Client: Our target is subunit IIA of a PTS cellobiose transporter from Bacillaceae: MNVENFSMTIILHAGNAKNYLHEALQHARKAAFDQVEPKMKQASDELLAAHKIQTKFIQEDTKEGLTNLSVLLVHAQDHLMTVMSEKSLIEEMIEMYRNQNDLHEKVNRLVEECSTGKSS

The starting minibinder is: GMSIEELKARINRLLAQADAVVAGMERDEGRRPELAKEARPLFARLYDTMDQLLLKLMEETGDANLADRIADPYYFQAHGILKRFAAAQ

Structure prediction before any mutation:
């Protein structure tokens, strides 16, 4: 696999991960938390695939004695790092939505208890 | 296999070794081809070891998000050194 193919494959997997991360965030925004974990797992799997491609390239580069990293490969690696950082931020945002929903449910439960209170 | 702590220790040693070799490349233009040959297997082993750590964390915790959170700082450090390596050639 040449440098261009490695680079494009890394970009593909990083892009897929980014898409899954934003899907998970939208699910959390809508309180569809049962759909958050599958999307976060899909994002992590894509990032793992990107890591494996990056490692394979570095191993091939070592064996073949390539003297220069291409600008395209450095760009692909920068994109991967950016998506990893974005994942961290999206995780915090999802947690904020979870906390908001937990509070909303507690308030609703208290309102129900007041509405269904028994008279003696 | 290696424990998570053994993998972390190995990664830290490889990071230090790669950083030192790349720093040498930055200081001494005449030695860059020699030092680049020395650095390449360090990067190969470093990235392989980080992937092993990530996979082991995913297996042991059952939590891909936690695994990523623990492993990501190593990937960021390695990437920084790799960019300096590319710039010094």
């Amino acid at each position: 696999m040449n440098v261009e193919n490695f680079s494009m494959t890394i970009i593909l997997h990083a892009g897929n991960a980014k898409n899954y991360l934003h899907e998970a965030l939208q699910h959390a925004r809508k309180a569809a938390f049962d759909q958050v974990e599958p999307k976060m797992k899909q994002a992590s799997d894509e990032l793992l695939a990107a890591h494996k491609i990056q490692t394979k390239f570095i191993q091939e580069d070592t064996k073949e004695g390539l003297t220069n990293l291409s600008v395209l490969l450095v760009h692909a690696q920068d994109h991967l790092m950016t998506v990893m950082s974005e994942k961290s931020l999206i995780e915090e945002m999802i947690e904020m939505y979870r906390n908001q929903n937990d509070l909303h449910e507690k308030v609703n439960r208290l309102v129900e208890e007041c509405s269904t209170g028994k008279s003696s | 296999g290696m424990s998570i702590e053994e993998l972390k220790a190995r990664i830290n040693r490889l990071l230090a070794q790669a950083d030192a070799v790349v720093a040498g490349m930055e200081r001494d233009e005449g030695r860059r081809p020699e030092l680049a040959k020395e650095a390449r297997p360090l990067f190969a082993r470093l990235y392989d070891t980080m992937d092993q750590l990530l996979l082991k964390l995913m297996e042991e915790t059952g939590d891909a998000n936690l695994a990523d959170r623990i492993a990501d700082p190593y990937y960021f450090q390695a990437h920084g050194i790799l960019k300096r390596f590319a710039a010094a050639q």

How does it sit?

Consultant: Its second helix lies along target Leu48 to Thr62. Its third covers target Met81 and Met84, with salt bridges to Asp78, Lys87 and Glu91 on either side. These structures and every effect on binding are computed predictions, not measurements.

Client: The start is our current lead. Binder Asn65 hydrogen-bonds to target Lys87 and touches Glu91. Is the N65M candidate tighter or looser?

Consultant: Looser, by prediction. Methionine still touches target Glu91 but loses the hydrogen bond, so this charged patch probably prefers a polar partner.

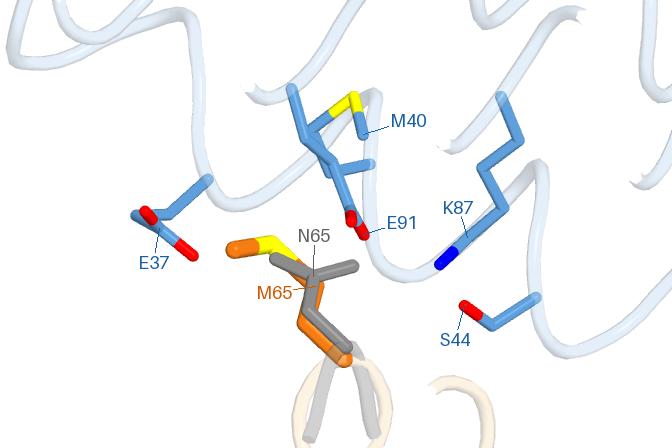
N65M near target Lys87 and Glu91, with the old side chain gray, the new one orange and target residues blue. The close-ups each come from a single predicted structure, whose polar contacts are dashed; a bond that most other predictions lack is treated as absent in the text.

Client: Binder Arg40 pairs with target Asp61 and bonds to Thr62, Leu66 and Thr67; binder Asp51 meets target His51 and Thr55. Do R40K and D51N together weaken the interaction?

Consultant: Yes, predicted binding falls sharply. Lys40 only rests against target Leu66, while Asn51 keeps both partners. The lost bonds may contribute, but neither mutation can be blamed alone.

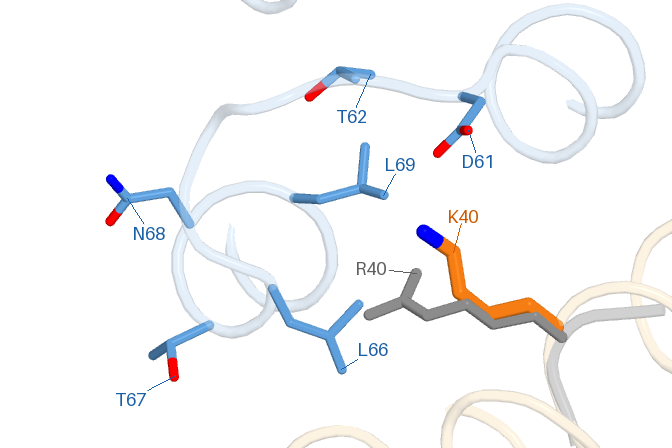
R40K near target Asp61, Thr62 and Leu66.

Client: Binder Phe85 has no lasting target contact. Would F85M improve our hit?

Consultant: Yes, a predicted improvement, and it becomes the current lead. Met85 makes no lasting contact either, but binder Gln89 now bonds to the backbone of target Thr67, so the benefit may be indirect.

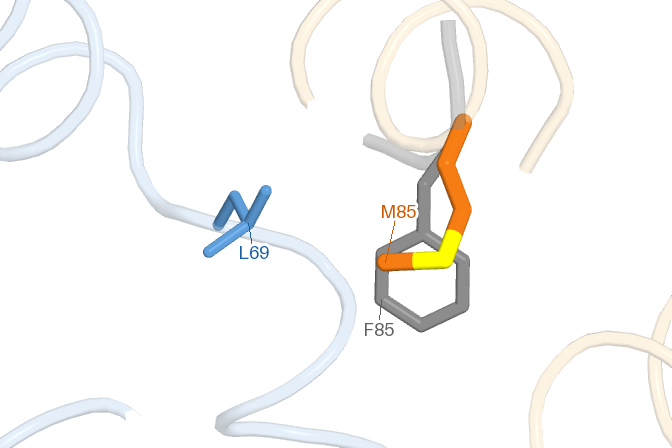
F85M near target Leu69.

Client: Binder Asn65 now bonds to target Glu37 and Lys87, and binder Tyr75 lies against target His51 and Met84. How does N65S with Y75F look?

Consultant: Very poor; modelled binding deteriorates greatly. Ser65 bonds to target Glu91 instead, while Phe75 keeps the ring's contacts. The lost asparagine bonds, the missing tyrosine hydroxyl or both could be responsible.

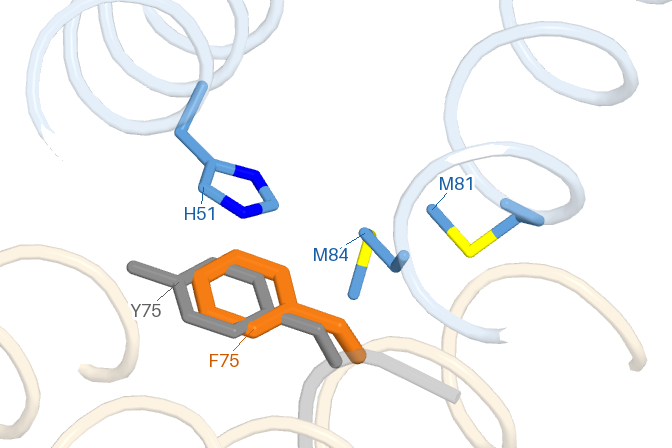
Y75F near target His51, Met81 and Met84.

Client: Binder Leu55 touches target Leu48 and Lys52. Does L55H cost us anything?

Consultant: Yes, much of the predicted binding. His55 holds neither contact, the binder shifts, and its tail loses contacts with target Thr67 and Leu69. A polar ring probably fits poorly against this greasy surface.

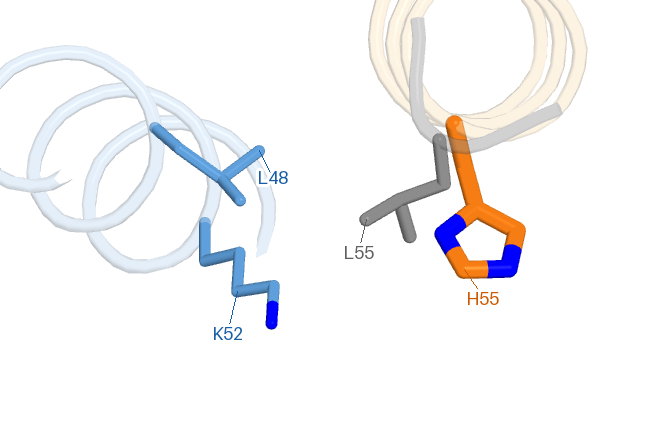
L55H near target Leu48 and Lys52.

Client: Binder Arg45 has no regular target partner, and binder Leu82 touches target Leu69. Is the R45E, L82Y candidate tighter or looser?

Consultant: Tighter in the model, so both mutations join the current lead. Tyr82 spans target Ile58, Leu69 and Gln77, though binder Gln89 loses its bond. The larger ring plausibly fills more space; Glu45 makes no lasting contact, but its charge could contribute too.

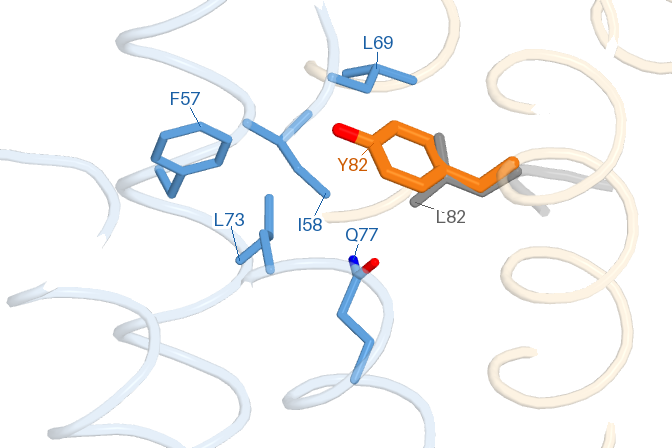
L82Y near target Ile58, Leu69 and Gln77.

Client: Binder Met58 rests on target Leu48. Does M58N weaken the interaction?

Consultant: No, predicted binding is essentially unaffected, and the lead stays. The shorter Asn58 loses that contact, suggesting methionine contributes little there.

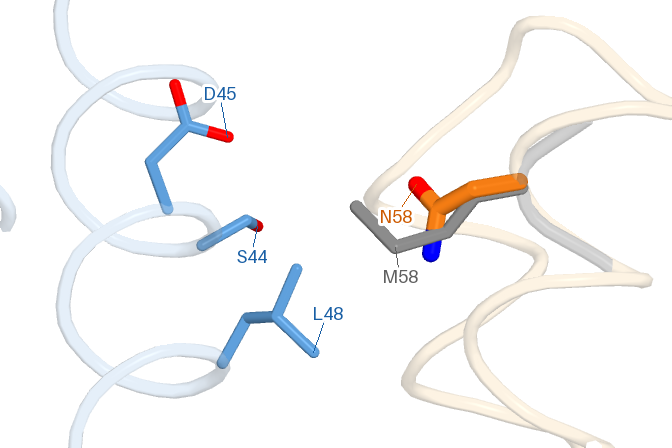
M58N near target Ser44, Asp45 and Leu48.

Client: Binder Asp48 grazes target Thr55 and Gln59, and binder Tyr82 has its three partners. Would D48T with Y82E improve our hit?

Consultant: No, it is predicted to be a lateral change. Thr48 hydrogen-bonds to target Gln59 and Glu82 to target Gln77, perhaps offsetting the lost ring packing. Neither is kept.

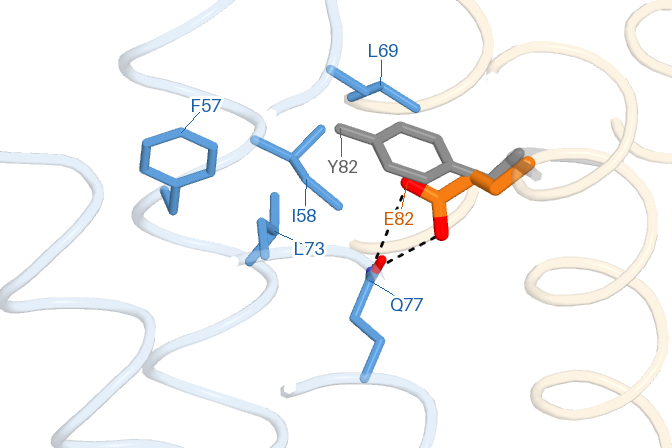
Y82E near target Ile58, Leu69 and Gln77.

Client: How does Y75N look, replacing the binder's ring against target His51 and Met84?

Consultant: Poor; computed binding deteriorates. Asn75 retains only target Met84, probably being too small to span both.

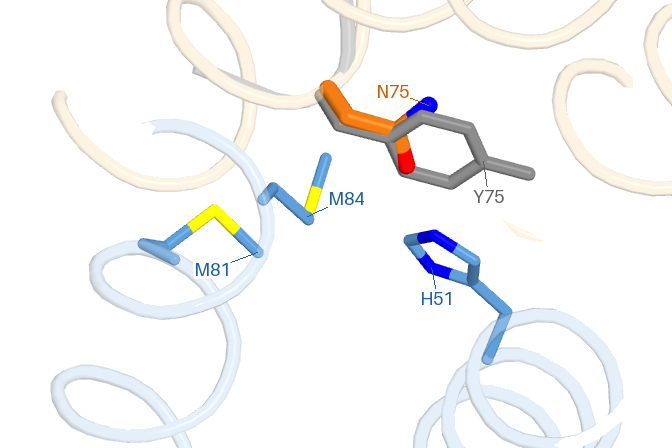
Y75N near target His51 and Met84.

Client: Binder Ala44 sits against target Gln59. Does A44H cost us anything?

Consultant: Yes, predicted binding drops, although His44 keeps the contact and adds a hydrogen bond to that glutamine. The contacts don't explain the loss.

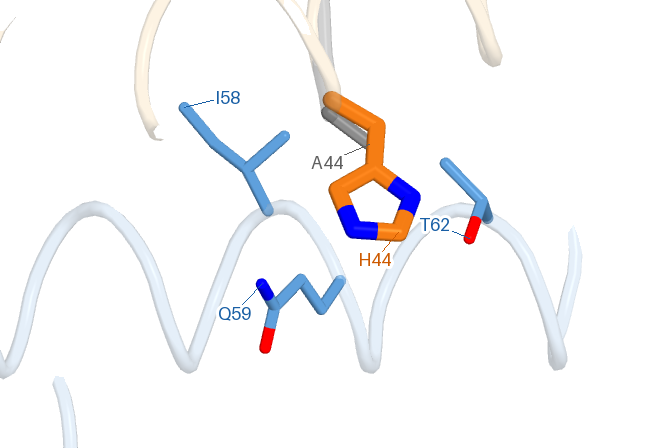
A44H near target Ile58, Gln59 and Thr62.

Client: Binder Tyr75 covers target His51 and Met84; binder Tyr82 covers target Ile58, Leu69 and Gln77. Is Y75F with Y82L tighter or looser?

Consultant: Far looser, by prediction. Phe75 keeps its partners, but Leu82 only skims target Ile58 and Gln77. Lost packing may matter. Y75F has now appeared in two large setbacks, which hints at a role for the hydroxyl without isolating it.

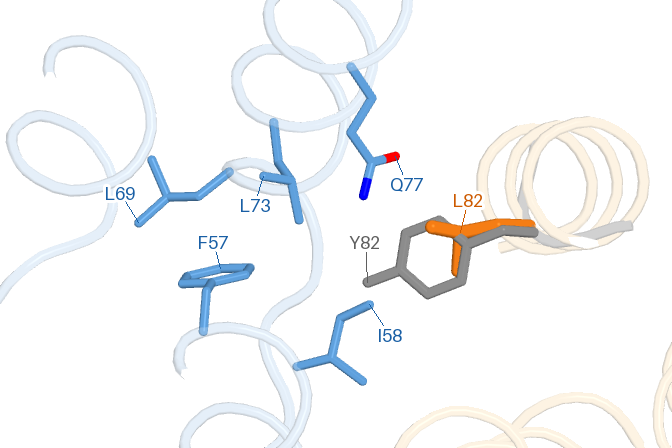
Y82L near target Ile58, Leu69 and Gln77.

Client: Binder Tyr47 lies across target Gln54, Thr55 and Ile58. Does Y47T weaken the interaction?

Consultant: Yes, it greatly weakens the modelled interaction. Thr47 reaches target Thr55 and Ile58 but not Gln54. A small side chain probably cannot replace the ring's broad surface.

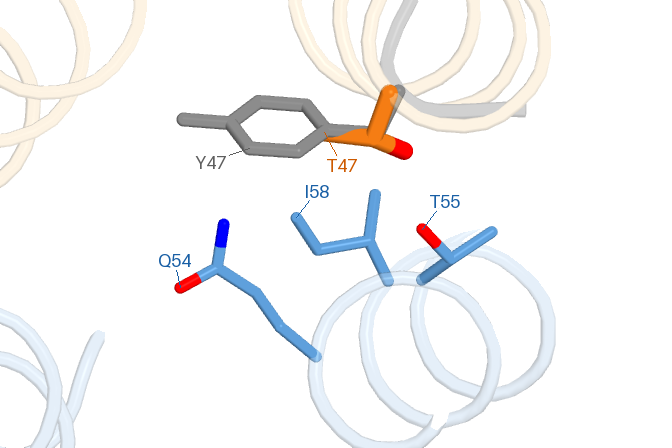
Y47T near target Gln54, Thr55 and Ile58.

Client: Binder Asp51 meets target His51 and Thr55, and binder Phe76 covers target Met81, Met84 and Ser85. Would D51T with F76H improve our hit?

Consultant: No, the prediction is a sideways step. Thr51 keeps the hydrogen bond to target Thr55. His76 loses target Met84 but touches Met81 and bonds to Ser85, possibly trading packing for polar contact.

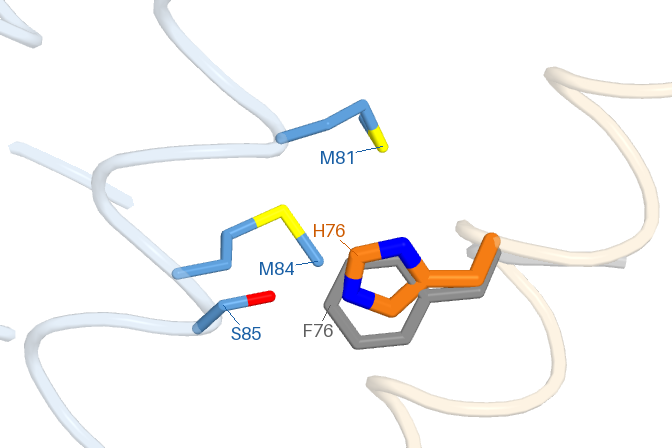
F76H near target Met81, Met84 and Ser85.

Client: Binder Arg40 forms a salt bridge with target Asp61 and contacts Thr62 and Leu66. How does R40L look?

Consultant: Unremarkable, with expected binding unchanged. Leu40 keeps the packing and backbone hydrogen bond with target Thr62, so the salt bridge seems dispensable. The earlier lysine candidate loses those threonine contacts, which may partly explain the difference.

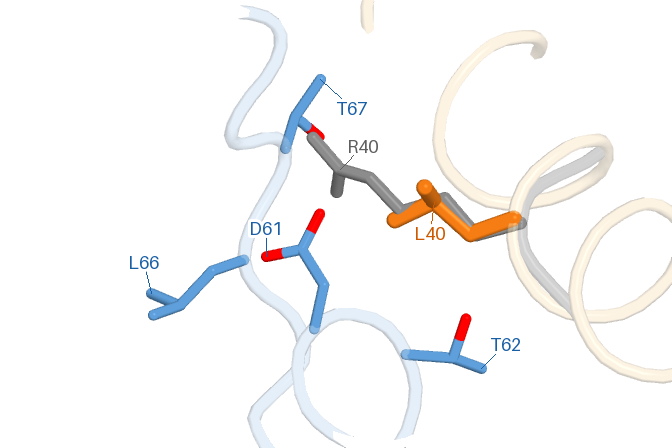
R40L near target Asp61, Thr62 and Leu66.

Client: Binder Met85 still lacks a regular target partner. Does M85V cost us anything?

Consultant: No cost; predicted binding holds. Val85 and several other binder residues engage target Leu66, while contacts with target Asp61 and Thr62 are lost. These may cancel, and the lead keeps methionine.

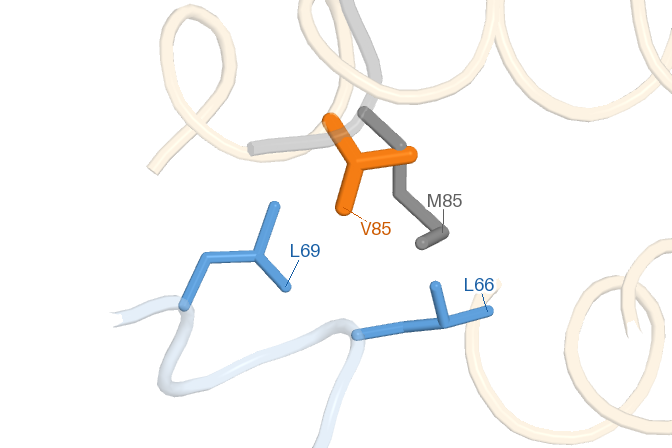
M85V near target Leu66 and Leu69.

Client: Back to binder Met58, against target Leu48. Is M58R tighter or looser?

Consultant: Tighter, as computed, making it the current lead. Arg58 still touches target Leu48 and adds hydrogen bonds to Ser44 and a salt bridge with Asp45. Its reach and charge, which asparagine lacks, apparently outweigh repulsion from nearby target Lys41.

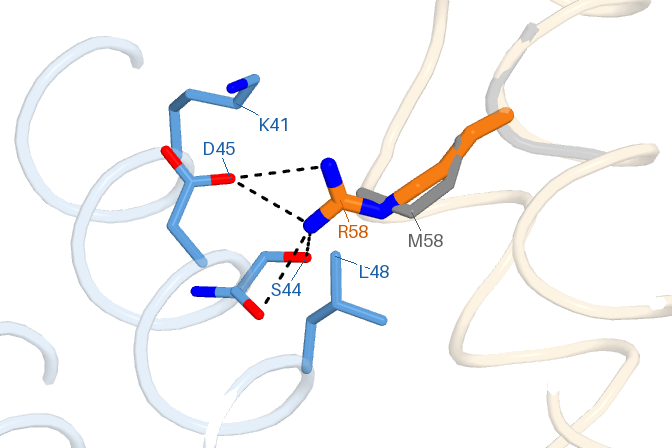
M58R near target Lys41, Ser44, Asp45 and Leu48.

Client: Binder Pro41 touches target Thr62, and binder Leu55 touches target Leu48. Would P41R with L55V improve our hit?

Consultant: No, predicted affinity stays level. Arg41 only brushes target Thr62, and Val55 grazes target Leu48 and Lys52. Lighter contact at binder position 55 seems tolerable when the residue stays nonpolar.

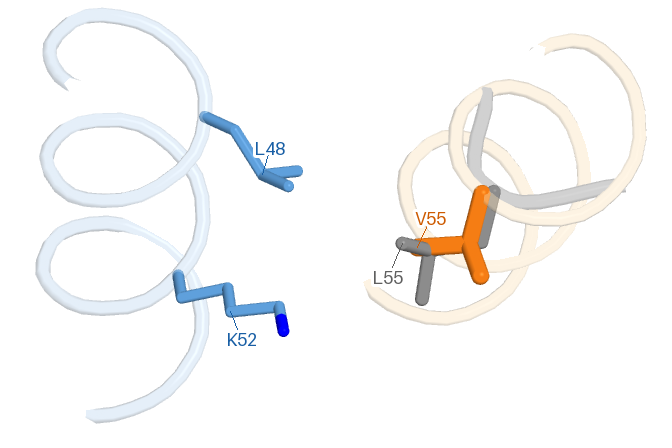
L55V near target Leu48 and Lys52.

Client: With binder Leu55 on target Leu48 and binder Arg69 paired with target Glu91, how does L55M with R69K look?

Consultant: Unremarkable; modelled binding is about the same. Both new residues make only glancing contact with those partners, suggesting this salt bridge isn't essential either.

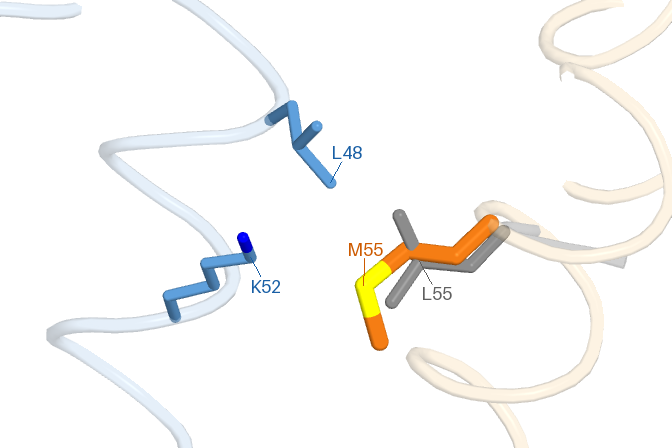
L55M near target Leu48 and Lys52.

Client: Binder Ala86 touches target Leu69. Does A86V cost us anything?

Consultant: No, binding is expected to hold. Val86 meets target Ser70, Val71 and Val74 instead, while binder Tyr82 loses target Leu69. Packing seems to be redistributed without a net gain.

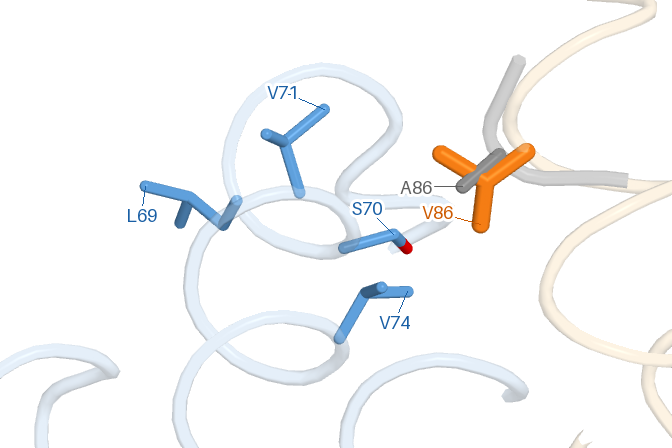
A86V near target Leu69, Ser70, Val71 and Val74.

Client: Which candidate is best overall?

Consultant: The one carrying R45E, M58R, L82Y and F85M, predicted to bind far better than the start, with a confidently modelled interface: GMSIEELKARINRLLAQADAVVAGMERDEGRRPELAKEARPLFAELYDTMDQLLLKLREETGDANLADRIADPYYFQAHGIYKRMAAAQ

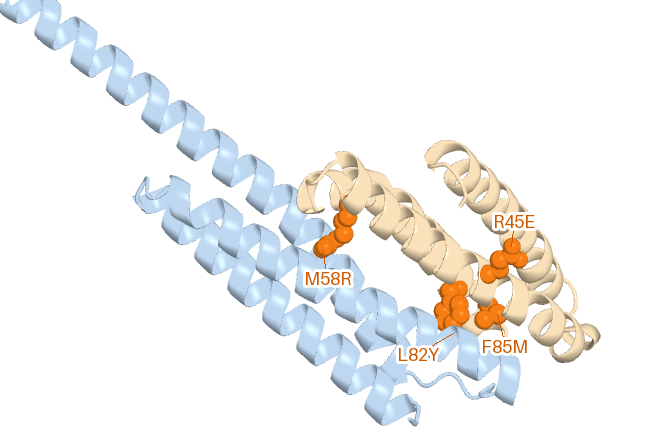
The final complex, with the target pale blue, the binder pale orange and side chains that differ from the start as orange spheres.

Client: What does this target want from a binder?

Consultant: The predictions favor broad aromatic packing: binder Tyr47 on target Gln54, Thr55 and Ile58, binder Tyr75 on target His51 and Met84, and probably binder Tyr82 on target Ile58, Leu69 and Gln77. Around these, they favor a nonpolar residue at binder position 55, a long, positive arginine at 58 facing target Ser44 and Asp45, and a hydrogen-bonding asparagine at 65 facing target Lys87. Methionine or valine appears preferable to phenylalanine at binder position 85.

They argue against histidine at binder positions 44 and 55, methionine at 65, and small replacements for the tyrosines at 47 and 75; even phenylalanine at 75 is suspect. The binder's salt bridges from 40 and 69 look negotiable, and an added contact does not by itself mean tighter predicted binding.